# Shaping a minibinder against a viral phosphatase

The target, a Pogseptimavirus phosphatase or one domain of it: MTYPILFLDFDGVINSDEGEIEWLKGDFFGFFQPHLVDRVNKITQAVPNCKLVISSTWRLDTDIDELADVCLRLGLTAEVIGKTCSFGKYSVRGNEIYAYLKDNAEELGHNYRAYVILDDDCDMLYPQRHNFVRVNGMKGIQESDVDKAIAIFLENL

The starting design, an 85-residue helical minibinder: MSRSERVLIRFLARRFARLFRSRPEYFKYVFKGFKNGIERLERDYKKLKEVYREYKDSDDKELREELEYLLKFFKKMLKELRKKQ

Structure prediction before any mutation:
């Protein structure tokens, strides 16, 4: 009764430093890149029943229904089931992800390992190191990152 | 314009309004670099106006002010670009 979870960051994953150059050329509302979103979909479509939990700073001041609508409009096909909480500027992203897993442990299990973190930053917790796919924020999510994420999911199902 | 597109534009506009307030000279530089020119900026301005009409009477005062700021900024940039034609 468990399902795989992809913890999804936006900045440096579905947008990129290279993509910002195109944004600066006048496509003001084209900030997130469809081809990077397509790569996320390759992961979630290859892993049965995979769900999204949003860990991006873009989740701040946005309720879950609005986030789900945004994700749908961006072209993400997997179900958005939540967002990580925010512990403010004194906490790291990995701590917020840990809190999500802990708070949902009755549903997921206390030894739940069927998750992947996609993020271009490296402030994860040590126990998360084998579930973390670090994306090159200059380019956003790459096909090699897709392969790594799928392999992690398959190893932990 | 679809509902999901309006939600995305509102989502982006709120973030960008906050950013423009903090770095106004940077974003004047950004608008000078538009290669698609006035036509694309006019289209985006129209989209922003449509979103604003949805929220102009809402109880969310901060959102209204953020959208109003961004609208004024776009209008100013369009006025400046039209002078060059």
């Amino acid at each position: 009764m468990t399902y795989p979870i992809l913890f999804l960051d936006f900045d440096g994953v579905i947008n990129s430093d290279e993509g910002e150059i195109e944004w600066l050329k006048g496509d003001f509302f084209g900030f997130f890149q469809p081809h990077l979103v397509d790569r996320v979909n390759k992961i979630t479509q290859a892993v049965p029943n995979c769900k999204l939990v949003i860990s991006s700073t873009w989740r701040l001041d946005t309720d879950i229904d609005e986030l789900a609508d945004v994700c749908l409009r961006l072209g993400l096909t997997a179900e958005v089931i939540g967002k990580t909480c925010s512990f403010g500027k004194y906490s790291v992203r990995g701590n917020e992800i840990y809190a999500y897993l802990k708070d949902n442990a009755e549903e997921l299990g206390h030894n739940y390992r069927a998750y992947v973190i996609l993020d271009d930053d490296c402030d994860m917790l040590y126990p998360q190191r084998h579930n973390f796919v670090r994306v090159n924020g200059m380019k956003g999510i790459q096909e090699s990152d897709v392969d790594k994420a799928i392999a992690i999911f398959l190893e932990n199902l | 314009m679809s509902r999901s597109e309006r939600v995305l534009i509102r989502f982006l506009a709120r973030r960008f309004a906050r950013l423009f307030r903090s770095r106004p000279e940077y974003f004047k530089y950004v608008f000078k670099g538009f290669k698609n020119g006035i036509e694309r900026l006019e289209r985006d301005y129209k989209k922003l106006k449509e979103v604003y009409r949805e929220y102009k009477d809402s109880d969310d005062k901060e959102l209204r002010e953020e959208l109003e700021y961004l609208l004024k900024f776009f209008k100013k940039m369009l006025k400046e670009l039209r002078k060059k034609q």

The site on the target combined helices and loops. The helices contributed residues such as W23, W58, E66, V70 and R73, while the loops supplied D11, D61, T62 and the phenylalanines F10, F28, F29, F31 and F32. Nothing here was measured: all structures and effects were computed predictions.

Each variant carried one substitution and was compared with the baseline, the best design up to that point. The first baseline was the starting design, which had no reliably modelled position on the target.

## The binder's first three helices

The first variant, F34L in helix 2 of the binder, ranked about level with the baseline and was not kept. Leucine preserved the hydrophobic character of the position while giving up the ring. Neither design docked convincingly, so there were no trustworthy contacts to compare.

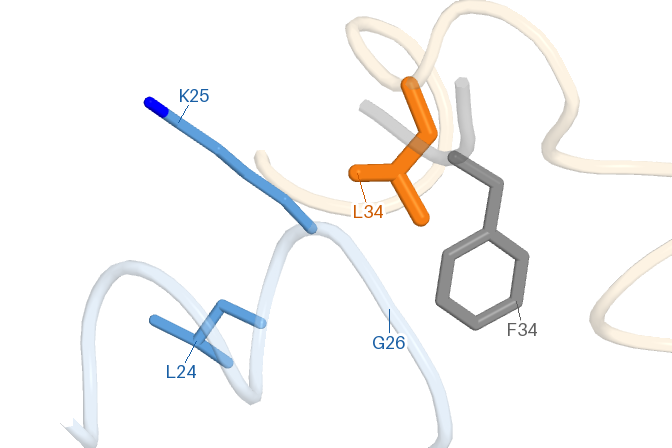
F34L near the target's L24, K25 and G26, with the old side chain in gray, the new one in orange and target residues in blue. Throughout, dashed lines are the polar contacts of just the one model drawn; the text goes by what most predictions agree on, which may be fewer bonds.

F16T, in helix 1, ranked lower. Threonine is small, polar and less suited to a helix than phenylalanine. Either lost hydrophobic surface or a weaker helix could have been responsible, but the binder's placement remained too uncertain to tell.

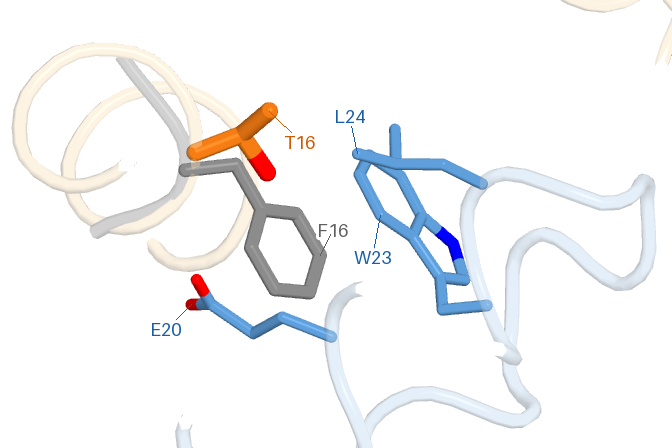
F16T with the target's E20, W23 and L24, the old binder superimposed on the new pose.

Lengthening an acidic side chain in helix 3 with D44E also ranked lower. The substitution kept the negative charge and extended its reach by one carbon. With no dependable pose on either side of the change, contacts offered no explanation.

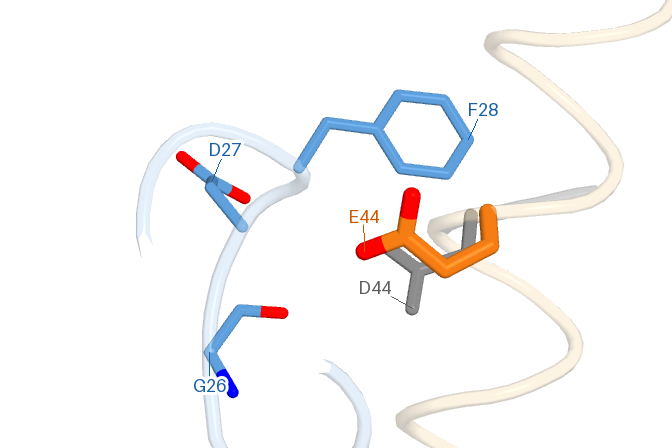
D44E beside the target's G26, D27 and F28, with the old binder overlaid on the new pose.

L8K, back in helix 1, was predicted to destabilize the complex. It put a positive charge in place of a hydrophobic side chain, which is usually costly where a surface has to be buried. That was only a plausible reading, since the docking was still unresolved. The starting design remained the baseline.

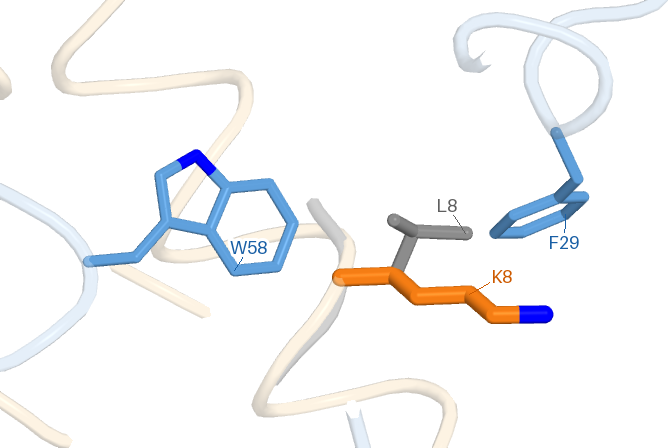
L8K with the target's F29 and W58, the old binder aligned to the new pose.

## Helices 1 and 3 and the target's aromatic residues

F11W, in helix 1, was predicted to stabilize the complex by a large margin and became the new baseline. Where the phenylalanine design had no clear placement, the variant settled into a defined pose. The binder's W11 nestled against the target's F10, F32, W58, T62, L67 and V70, and formed a hydrogen bond with T62.

Tryptophan offers a broader ring system than phenylalanine, along with an NH group that can donate a hydrogen bond. That combination probably suited a mostly hydrophobic pocket containing a polar threonine, giving the binder an anchor.

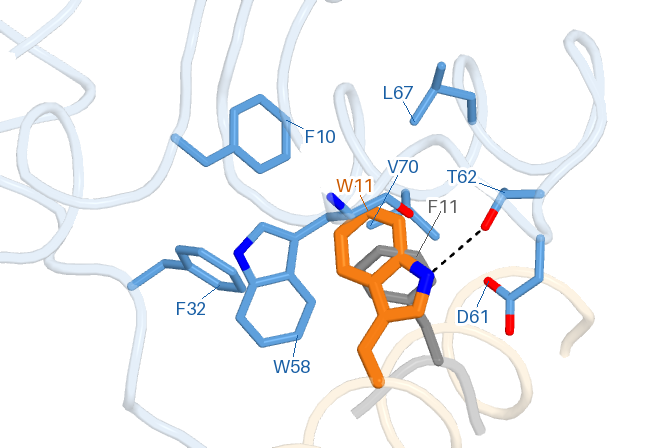
F11W among the target's F10, F32, W58, D61, T62, L67 and V70.

V51I, in helix 3, left the ranking essentially unchanged and was set aside. Neither valine nor isoleucine made lasting contact with the target, so the extra carbon apparently had little to offer the interface.

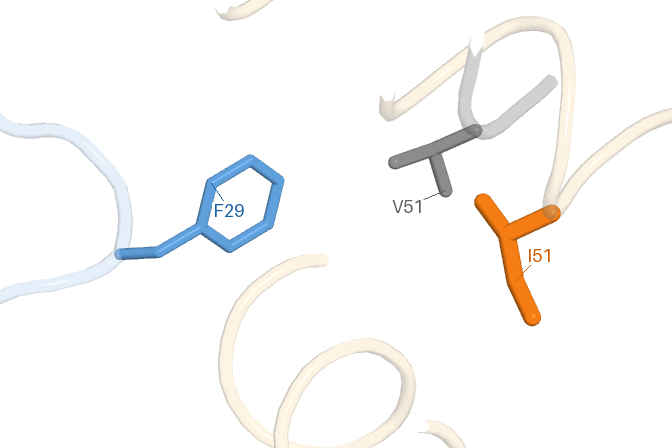
V51I shown with the target's F29.

With L12Y, in helix 1, the design again ranked about the same. Leucine had rested against the target's F29 and F31. Tyrosine kept both, reached F32 and W58 as well, and hydrogen-bonded to the backbone of F29. Elsewhere, the binder's R40 lost its packing against the target's D27. The added contacts brought no net predicted benefit, and leucine stayed.

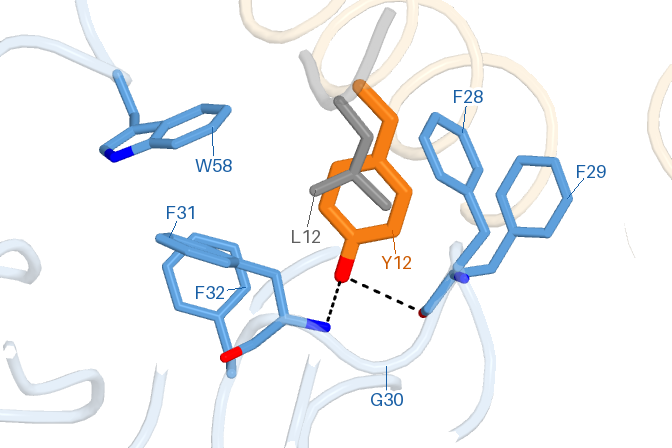
L12Y with the target's F28, F29, G30, F31, F32 and W58.

D44F ranked higher and was carried forward alongside F11W. In the baseline, the aspartate had touched the target's F28 and hydrogen-bonded to its backbone. Phenylalanine gave up that bond but lay against both F28 and F29, and the binder's L19 gained contact with the target's W23.

A nonpolar ring was probably a better neighbor for two phenylalanines than a carboxylate, which is expensive to pull out of water. The earlier result with glutamate, another acid, was compatible with this view, although it came from a design without a settled pose.

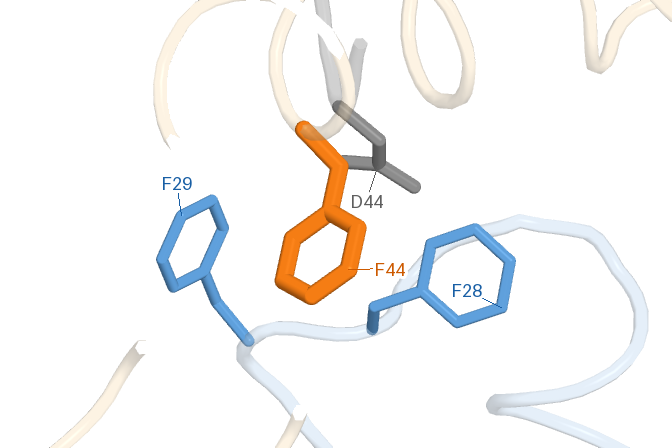
D44F next to the target's F28 and F29, with the old binder superimposed on the new pose.

## Along helices 1 and 2

V7M, in helix 1, was predicted to destabilize the complex severely. Valine had packed against the target's E66 and V70, one helical turn from the binder's W11. With methionine, the binder no longer had a reliable pose at all. The longer side chain may have been too much for a snug space, disturbing the fit of the nearby tryptophan.

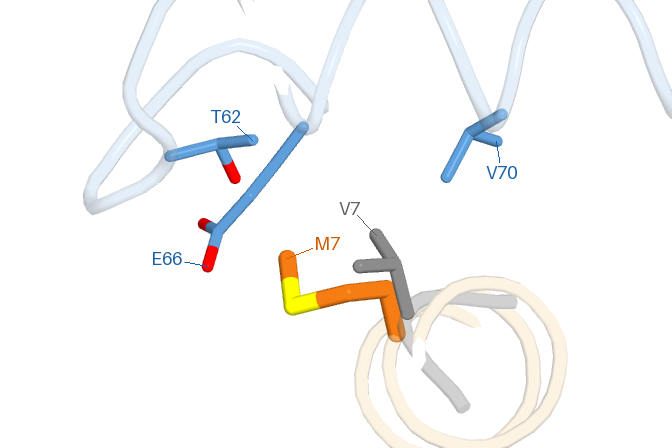
V7M with the target's T62, E66 and V70.

L12P also ranked far lower. Proline retained leucine's contact with the target's F31 but exchanged F29 for W23, and the whole pose shifted. The binder's R3 left the target's D65 and D69 to form a salt bridge with E66, while its S4 traded packing on R73 for V70. Proline lacks the backbone NH that a helix needs for hydrogen bonding, so it likely distorted helix 1 immediately beside the anchor.

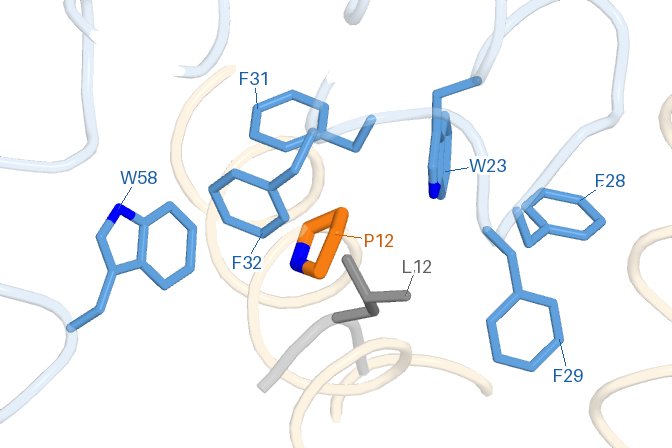
L12P amid the target's W23, F28, F29, F31, F32 and W58.

The variant carrying F31Y, in the binder's helix 2, ranked higher and took over as the baseline. Phenylalanine had leaned on the target's F28, whereas tyrosine had no consistent contact with the target. The binder's R40 also lost its packing against the target's G26. The contacts did not account for this gain. The added hydroxyl might have favored a more exposed position or helped the binder's own fold, but that was speculation.

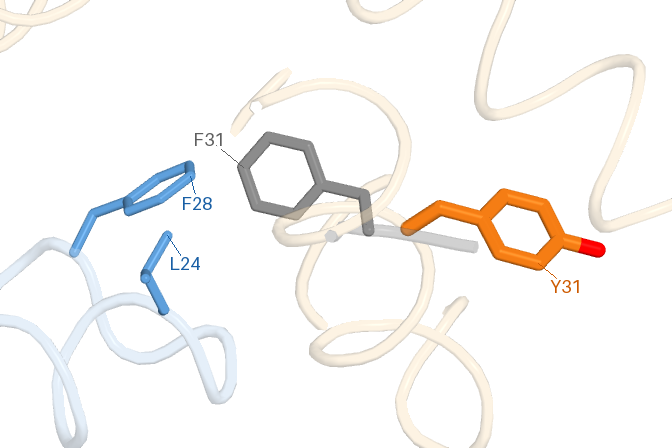
The binder's F31Y substitution with the target's L24 and F28.

L12Y, tried again on this baseline, ranked far lower. Tyrosine once more extended leucine's contacts with the target's F29 and F31 to F32 and W58, now adding F28, and again bonded to the F29 backbone. Around it, the binder's L8 swapped the target's F32 for V70, L19 lost the target's W23, and Y26 lost its hydrogen bond to the target's E20. Near the start of helix 1, R3 and S4 picked up the target's E66 and V70, respectively.

The same substitution had been neutral before D44F and F31Y were in place. Perhaps the revised interface had less room for a bulky ring, though neither of those changes could be singled out. A residue could evidently touch more of the target while the design as a whole fared worse.

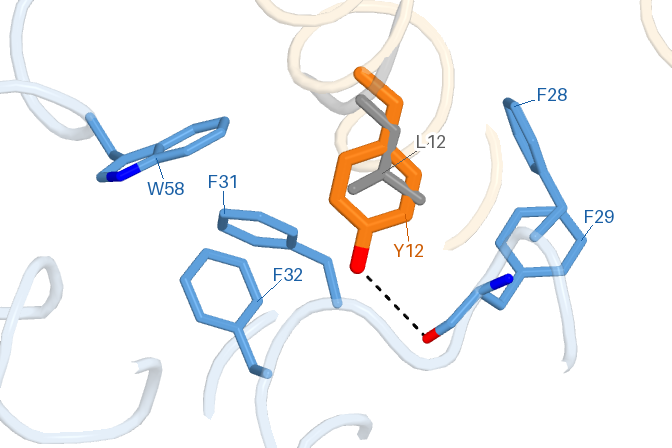
L12Y on the updated baseline, with the target's F28, F29, F31, F32 and W58.

## Around the target's F28, F29 and R73

Removing a positive charge from helix 3 with K47Q ranked lower. Lysine had made no persistent contact with the target, and glutamine only grazed its F29. The binder's S4 and V30 gained contacts with the target's V70 and F28, respectively. None of this explained the drop, and lysine was retained.

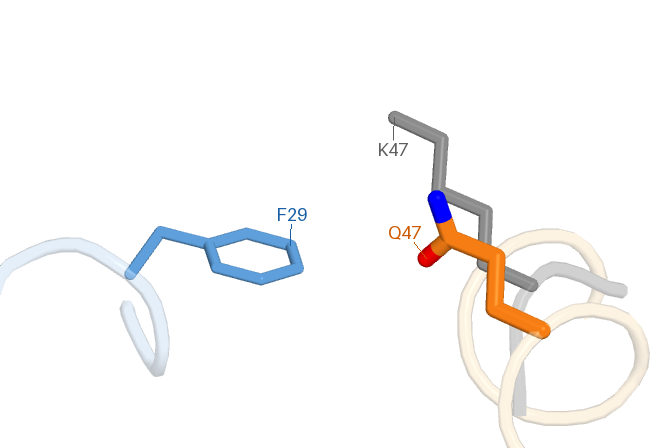
K47Q shown with the target's F29.

E5D, in helix 1, was predicted to destabilize the complex. Glutamate had packed along the target's R73, and the shorter aspartate formed a salt bridge with it instead. However, the binder's S2 and S4 both lost their hydrogen bonds to R73, while S4 gained packing on the target's V70. The new charge pair seemingly did not make up for the disrupted network around the arginine.

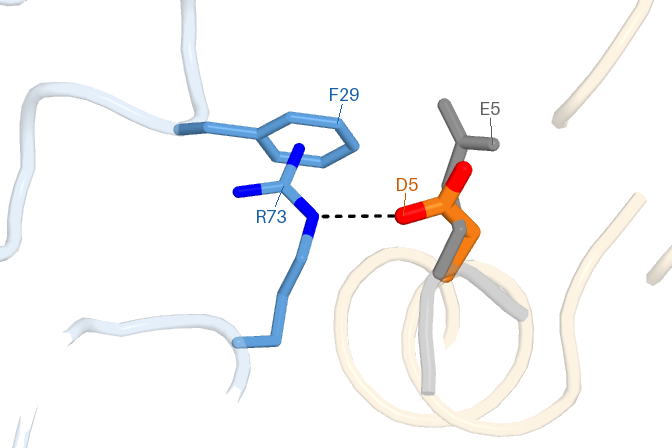
E5D with the target's F29 and R73.

F74Y, in helix 4, ranked lower too. Phenylalanine had packed against the target's F28, and tyrosine did not hold that contact. Although the binder's L12 picked up F28, its L19, Y26 and F34 lost interactions with the target's W23, E20 and G26, respectively. The hydroxyl may have been unwelcome in this nonpolar spot, nudging the helices out of place. The same chemical change had helped at binder position 31, so its value depended on location.

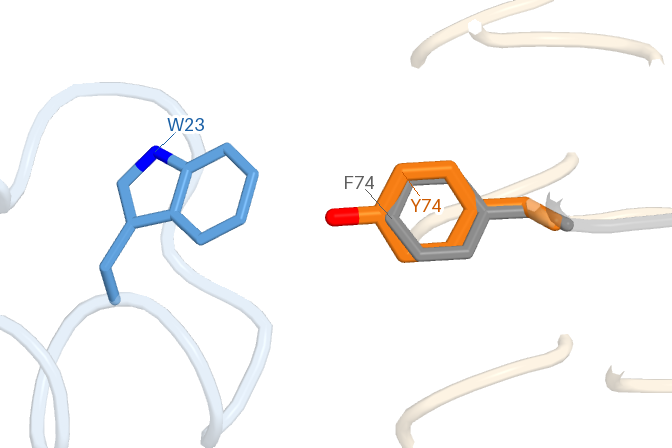
F74Y with the target's W23, the old binder overlaid on the new pose.

## The interface as a whole

The best design carried F11W, F31Y and D44F. It ranked far higher than the starting design, and its interface was modelled with confidence.

Its sequence was: MSRSERVLIRWLARRFARLFRSRPEYFKYVYKGFKNGIERLERFYKKLKEVYREYKDSDDKELREELEYLLKFFKKMLKELRKKQ

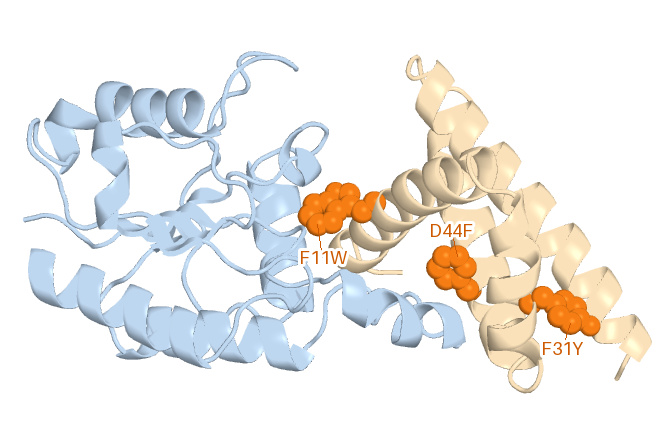
The final complex, with the target in pale blue, the binder in pale orange and side chains that differ from the start as orange spheres.

Above all, the predictions favored tryptophan at binder position 11, filling the pocket around the target's F10, F32 and W58 and hydrogen-bonding to T62. Beside it they preferred a compact valine at position 7 and leucine at position 12. Hydrophobic side chains covered the target's other aromatic residues: the binder's L8, I9 and F44 met F29, its F16, F34, F44 and F74 met F28, and its F16, L19 and F20 met W23. Tyrosine at position 31 and lysine at 47 were preferred without lasting target contact.

Polar residues completed the modelled interface. The binder's R3, R10, R14 and R15 paired with the target's D69, E66, D61 and D11, respectively, though these arginines were never varied. Its S2, S4 and E5 gathered around the target's R73.

The predictions argued against proline or tyrosine at position 12, methionine at 7, aspartate at 5, an acid at 44 and tyrosine at 74. More tentatively, they disfavored lysine at 8 and threonine at 16. Overall, they favored a well-seated tryptophan and nonpolar cover for the target's phenylalanine loop, with no assured reward for extra contacts that unsettled the rest of the interface.